Mutations in a minibinder against heme-binding protein

Our target is heme-binding protein: MKVISTGILLAGCLALPAMADGVLSSKNLSLELADKLASQTISACNAKGYQVSVTVLDRAGIPLVMKKMDNAGPHTVKASRMKAYTALSTKNPSENVMKSAQSNAAAENLRNIPGFLLLAGGVPVKVGTETIGAIGVGGAPGGHLDQQCATDALAASAAALKA

We start from this minibinder: SIDVDAFLDGKLSEEEAAAYLREIIAAAKQGGPREYVMSLLEHALAFAEQKGYKIPPELVAEGRRHLERLEEERRRNQ

Co-folded model of the target and the binder:
Amino acid sequence: MKVISTGILLAGCLALPAMADGVLSSKNLSLELADKLASQTISACNAKGYQVSVTVLDRAGIPLVMKKMDNAGPHTVKASRMKAYTALSTKNPSENVMKSAQSNAAAENLRNIPGFLLLAGGVPVKVGTETIGAIGVGGAPGGHLDQQCATDALAASAAALKA
Amino acid sequence: SIDVDAFLDGKLSEEEAAAYLREIIAAAKQGGPREYVMSLLEHALAFAEQKGYKIPPELVAEGRRHLERLEEERRRNQ
């Protein structure tokens, strides 16, 4: 009776167990990519004649980049951060959160969360299904136009955001 | 003299918030760059609602009507 090679069985025994070691690993947005996304968002808005502020948050809600165009109103600085924070926290465009709160009594009180602004112009930054940050924009003549600037920037950087 | 940050943070009294919104609407009606005015008015109305300021309903309606007029003008000029 031939004994099976110990090397093959030991290789099977050396298979890494699925260890829950209590330490999570997650992807985060780098400063370099955040800066590129902010600049591309500004470029998209500028091409349409809009003066905006852009805030890019990392996965933890920490601002990596804030850029205010010269003629953007002061209201846009804090608003862009709050729209980004709304999108980050909900993992959805802030426009979707706004519409949900307007049409669903169960979502109505999302507007009361500190740091939230239920207005279009915030989008999550994703790699696959993982949210790694968010972009918020304020200053276009409608939040959906703010949002489009960020969506265009994300499309331009799609290769960098592949899983 | 009421600053934007205090309004955005919900730190104004009800009277101060109404006065601030009234000033924004008055300035919006006097003109200025349309895109800027539309953004300012959209955000001010959203913050007034979402920070729970008790604003006279007719003042809110006035702000919304003016924003709608600016939106219509922008569409016609495109």

Every structure and every change in binding here is a computed prediction, and none has been checked by experiment.

The binder bearing D9H is predicted to stick to the target far worse than its parent, the starting design. Asp9, on the binder's first helix, lies against the target's Lys78 and forms a salt bridge with it. Histidine is mostly uncharged, so losing that attraction is a plausible cause, although the mutant cannot be placed reliably on the target. We keep the parent.

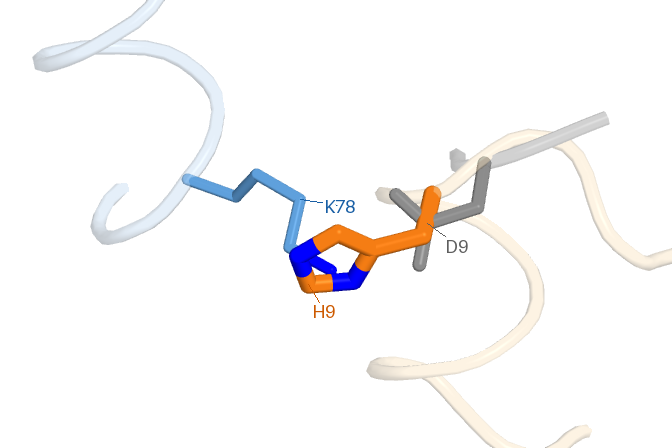
D9H is overlaid on the parent's pose near target Lys78, with the old side chain gray, the new one orange and the target blue. In every panel, a dashed line is a polar contact in that particular model; the text goes by what most predictions agree on, which may be fewer bonds.

Swap in D5L+L40E and we end up with a much weaker predicted binder, again with no trustworthy bound structure. In the parent, Asp5 also pairs with target Lys78, while Leu40, on the third helix, rests against target His75. We have removed a charge at one site and added one at the other, and either could be responsible. Neither is kept.

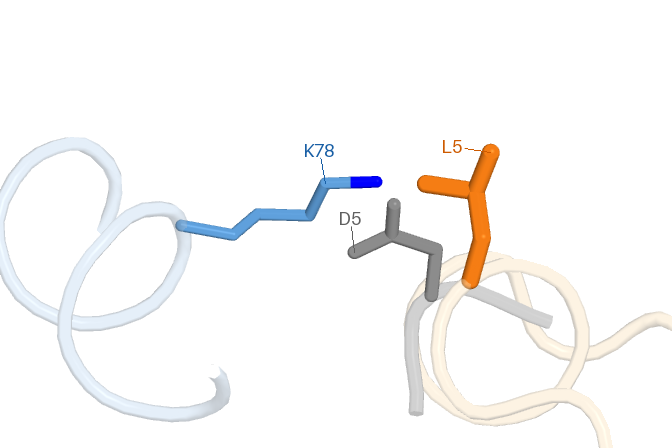
D5L is overlaid on the parent's pose beside target Lys78.

Where S39Q+L40A is made, the computed affinity falls steeply. The binder's Ser39 hydrogen-bonds to target His75 and sits against target Gly139. A longer glutamine may not fit there, and alanine offers His75 less surface than leucine does. The mutant's placement is too uncertain to show either effect, and the parent stays.

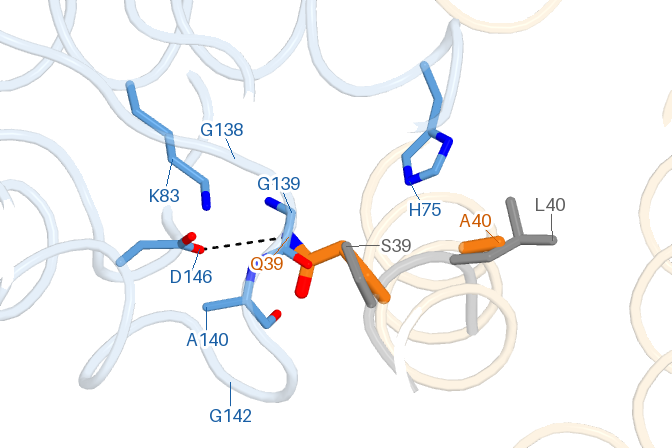
S39Q+L40A is shown with target residues including His75, Lys83 and Gly139.

Under V4R+E49L, the modelled affinity moves downward. Arginine at binder position 4 keeps valine's contact with target His75 and adds the neighboring Pro74. Meanwhile, the binder's Glu49 had a salt bridge to target Arg111, and leucine finds no lasting partner. That lost charge pair is a reasonable suspect, but we cannot separate the two mutations, and both are dropped.

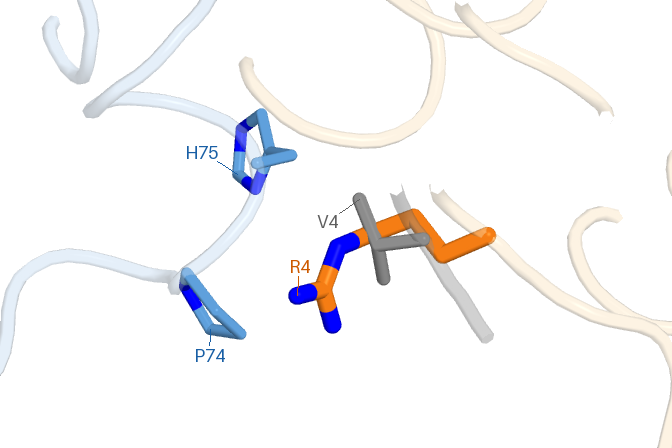
V4R appears beside target Pro74 and His75.

Predicted binding after L40A+K51F is about unchanged, so the parent stands. The binder's Ala40 only grazes target His75, and Phe51 loses lysine's faint contact with target Met82 and Phe116. Other contacts shift, including loss of the salt bridge from binder Asp5 to target Lys78. Since alanine is tolerated here, S39Q becomes the likelier cause of the drop with S39Q+L40A.

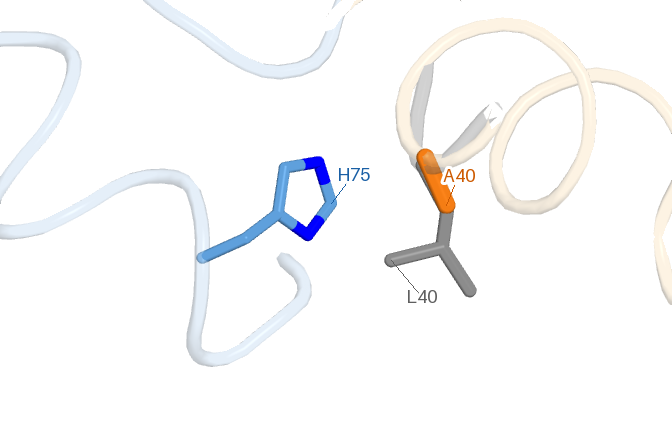
L40A appears beside target His75.

The binder bearing E35D+Y36S is expected to hold the target better than the parent. On the third helix, the shorter Asp35 retains glutamate's contact with target Pro141. Binder Tyr36 lay against target Gly73, whereas serine just brushes target His75. On the first helix, Val4 gains target Pro74 and Leu8 gains His75, though the binder's Asp5 salt bridge and its Arg74 hydrogen bond to target Tyr50 disappear. Perhaps less bulk lets the binder settle differently. The credit belongs to the pair, and this mutant becomes the parent.

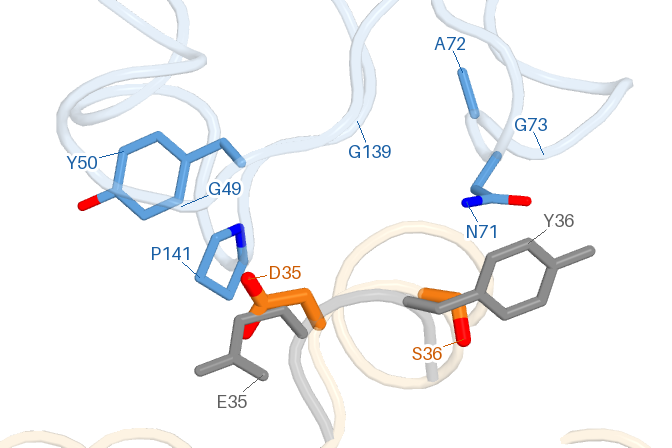
E35D+Y36S is shown with target residues including Tyr50, Gly73 and Pro141.

Swap in S39R and the binder comes out far weaker in the prediction, with no dependable bound arrangement. This time the binder's Ser39 changes alone. Both glutamine and arginine are much longer than serine, so we infer that the space by target His75 and Gly139 suits a small hydrogen-bonding group. Serine stays.

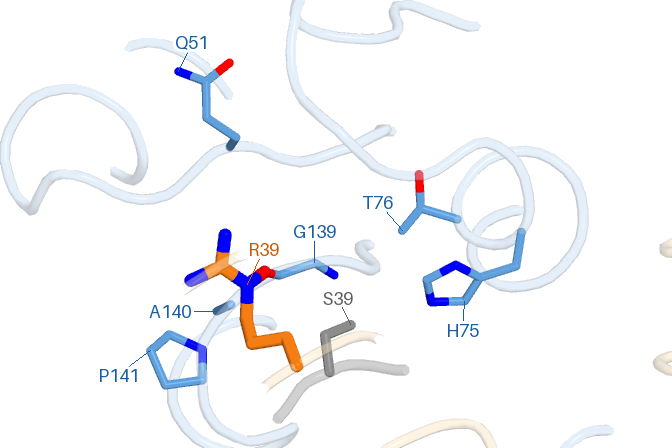
S39R is shown with target residues including His75, Thr76 and Gly139.

Where E14D is made, the predicted affinity climbs. Position 14 is on the binder's second helix, and neither glutamate nor aspartate keeps any contact with the target there. Elsewhere, binder Asp5 regains its salt bridge to target Lys78 and binder Glu49 settles against target Arg111, while binder Val4 leaves target Pro74. The effect may be indirect, but the contacts do not really explain it. We carry Asp14 forward in the new parent.

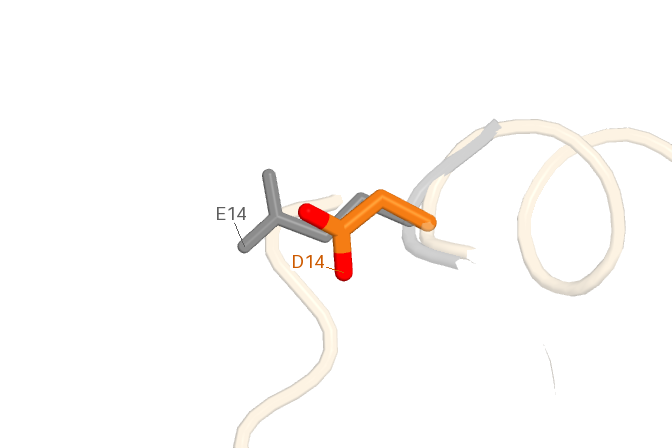
E14D is shown with no target residue near enough to draw.

Under F47V, the computed affinity hardly moves. The binder's Phe47 lies against target Met82 and Leu117, while valine scarcely reaches Leu117. We might expect a cost for giving up that hydrophobic contact, but other changes, including a hydrogen bond from binder Ser39 to the backbone of target Gly139, may compensate. The parent is retained.

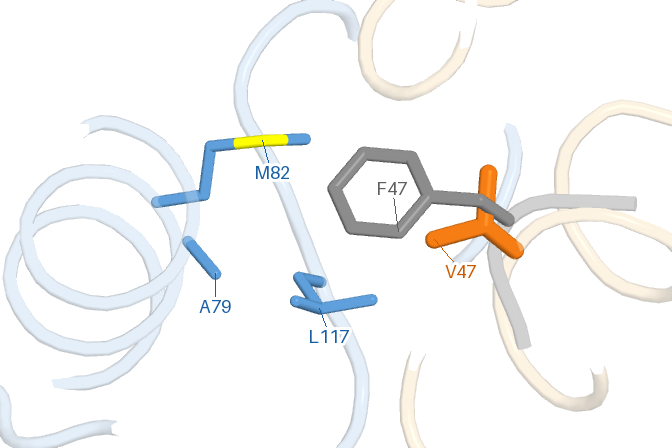
F47V appears with target Ala79, Met82 and Leu117.

Modelled binding after L40Y+R74I is essentially the same, and we adopt neither mutation. The binder's Tyr40 meets target His75 as leucine did, and Ile74, on the fourth helix, meets target Pro141 as arginine did. Both contacts seem able to use quite different side chains.

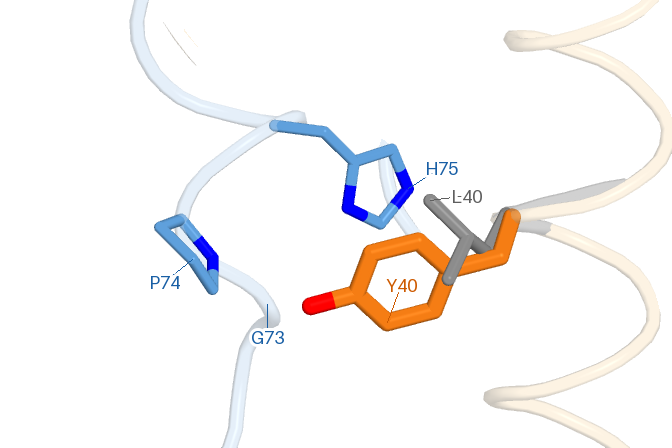
L40Y appears with target Gly73, Pro74 and His75.

The binder bearing H43E+R74Y is predicted to stick far less well than the parent. Its His43 touched target His75, Lys83 and Leu119 and hydrogen-bonded to Lys83, and glutamate keeps only His75. Binder Tyr74 keeps target Pro141, adds target Leu145 and hydrogen-bonds to target Tyr50, yet the binder's Asp5, Leu8 and Glu42 all lose interactions. Local gains can evidently accompany a poorer predicted fit overall. This pair alone cannot tell us which mutation is at fault, and we discard both.

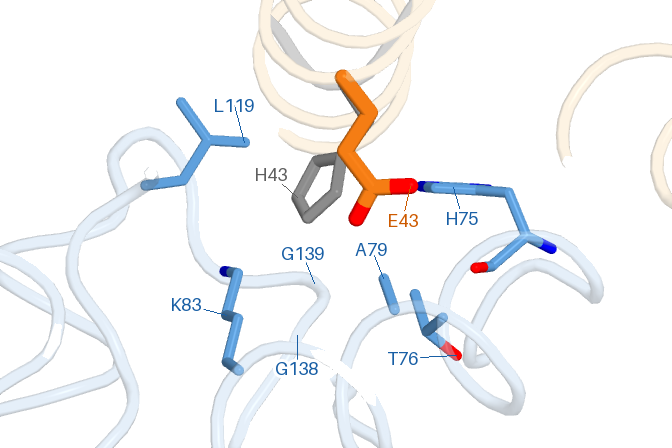
H43E is shown with target residues including His75, Lys83 and Leu119.

Swap in H43M+F47V and we get a stronger predicted binder, which becomes the parent. Of histidine's partners on the target, Met43 keeps only His75, and binder Val47 again just skims target Leu117. The binder's Leu8 shifts from target His75 to Ala79 and Met82, a nonpolar surface that suits leucine. Since F47V alone made little difference, the gain probably depends on methionine, at least alongside valine. Its flexible side chain may allow that repacking.

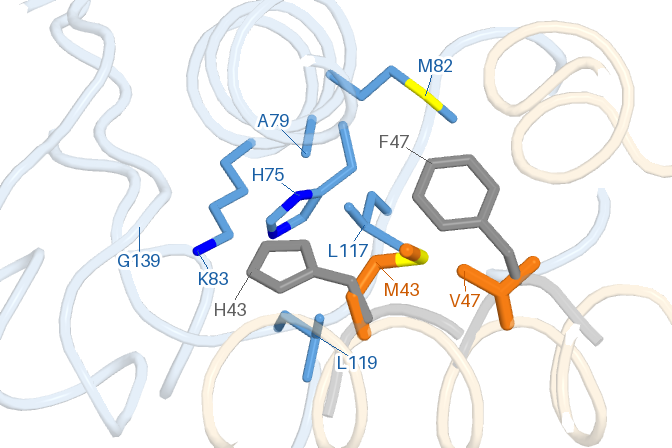
H43M+F47V is shown with target residues including His75, Ala79, Met82 and Leu117.

Where D35W+M38V is made, the expected affinity slips. Both binder positions still touch target Pro141, and tryptophan also reaches target Tyr50, but binder Arg74 loses the hydrogen bond it makes to Tyr50 in the current parent. The large ring may compete for that spot, or the branched valine may suit the helix less well than methionine. We keep the parent.

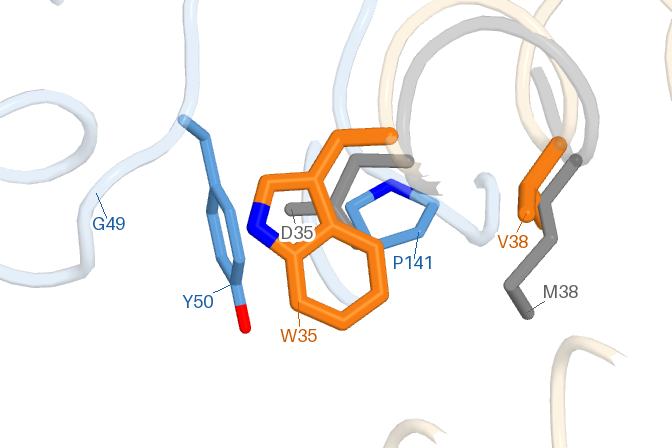
D35W+M38V appears with target Gly49, Tyr50 and Pro141.

Under L40R+V47I, the modelled affinity stays roughly level. The binder's Arg40 takes over leucine's contact with target His75, and Ile47 reaches target Leu117 more fully than valine does. Fuller contact there again brings no apparent reward, and neither mutation goes forward.

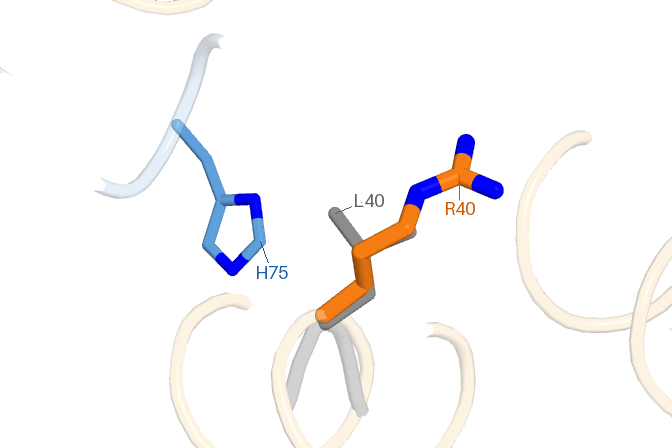
L40R appears beside target His75.

Predicted binding after M43E is about unchanged, and methionine stays. Either side chain at binder position 43 rests against target His75, so glutamate is not inherently harmful there. The steep loss with H43E+R74Y may therefore reflect the binder's Tyr74, or the different setting when its Phe47 was present.

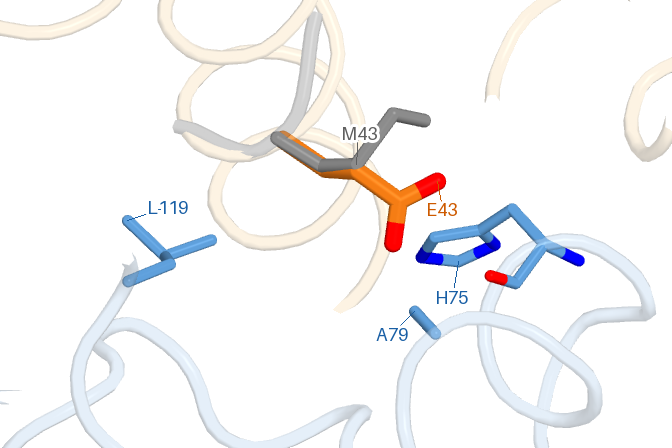
M43E appears with target His75, Ala79 and Leu119.

The best design overall carries E14D+E35D+Y36S+H43M+F47V and is predicted to bind far better than the start, with a confidently modelled interface. Here is its sequence: SIDVDAFLDGKLSDEEAAAYLREIIAAAKQGGPRDSVMSLLEMALAVAEQKGYKIPPELVAEGRRHLERLEEERRRNQ

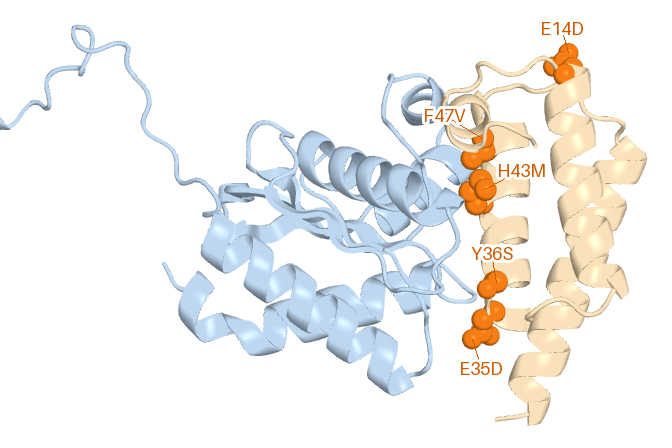
The whole final complex shows the target in pale blue, the binder in pale orange and the side chains that differ from the start as orange spheres.

So what does this target want? The predictions most clearly favor an acidic Asp9 on the binder facing target Lys78, and a small, hydrogen-bonding Ser39 beside target His75 and Gly139. Around these, binder Leu8 covers target Ala79 and Met82, and binder Glu42 and Gln50 hydrogen-bond to the target backbone at Gly143 and Leu118, though we have not varied those three positions.

On the binder, the predictions also favor compact Asp35 and Ser36 together, Met43 alongside Val47, and Asp14 away from the interface, while positions 40 and 47 accept a range of side chains. They argue against histidine at 9 and long side chains at 39, and against the pairs D5L+L40E, V4R+E49L, H43E+R74Y and D35W+M38V, within which the blame remains unresolved.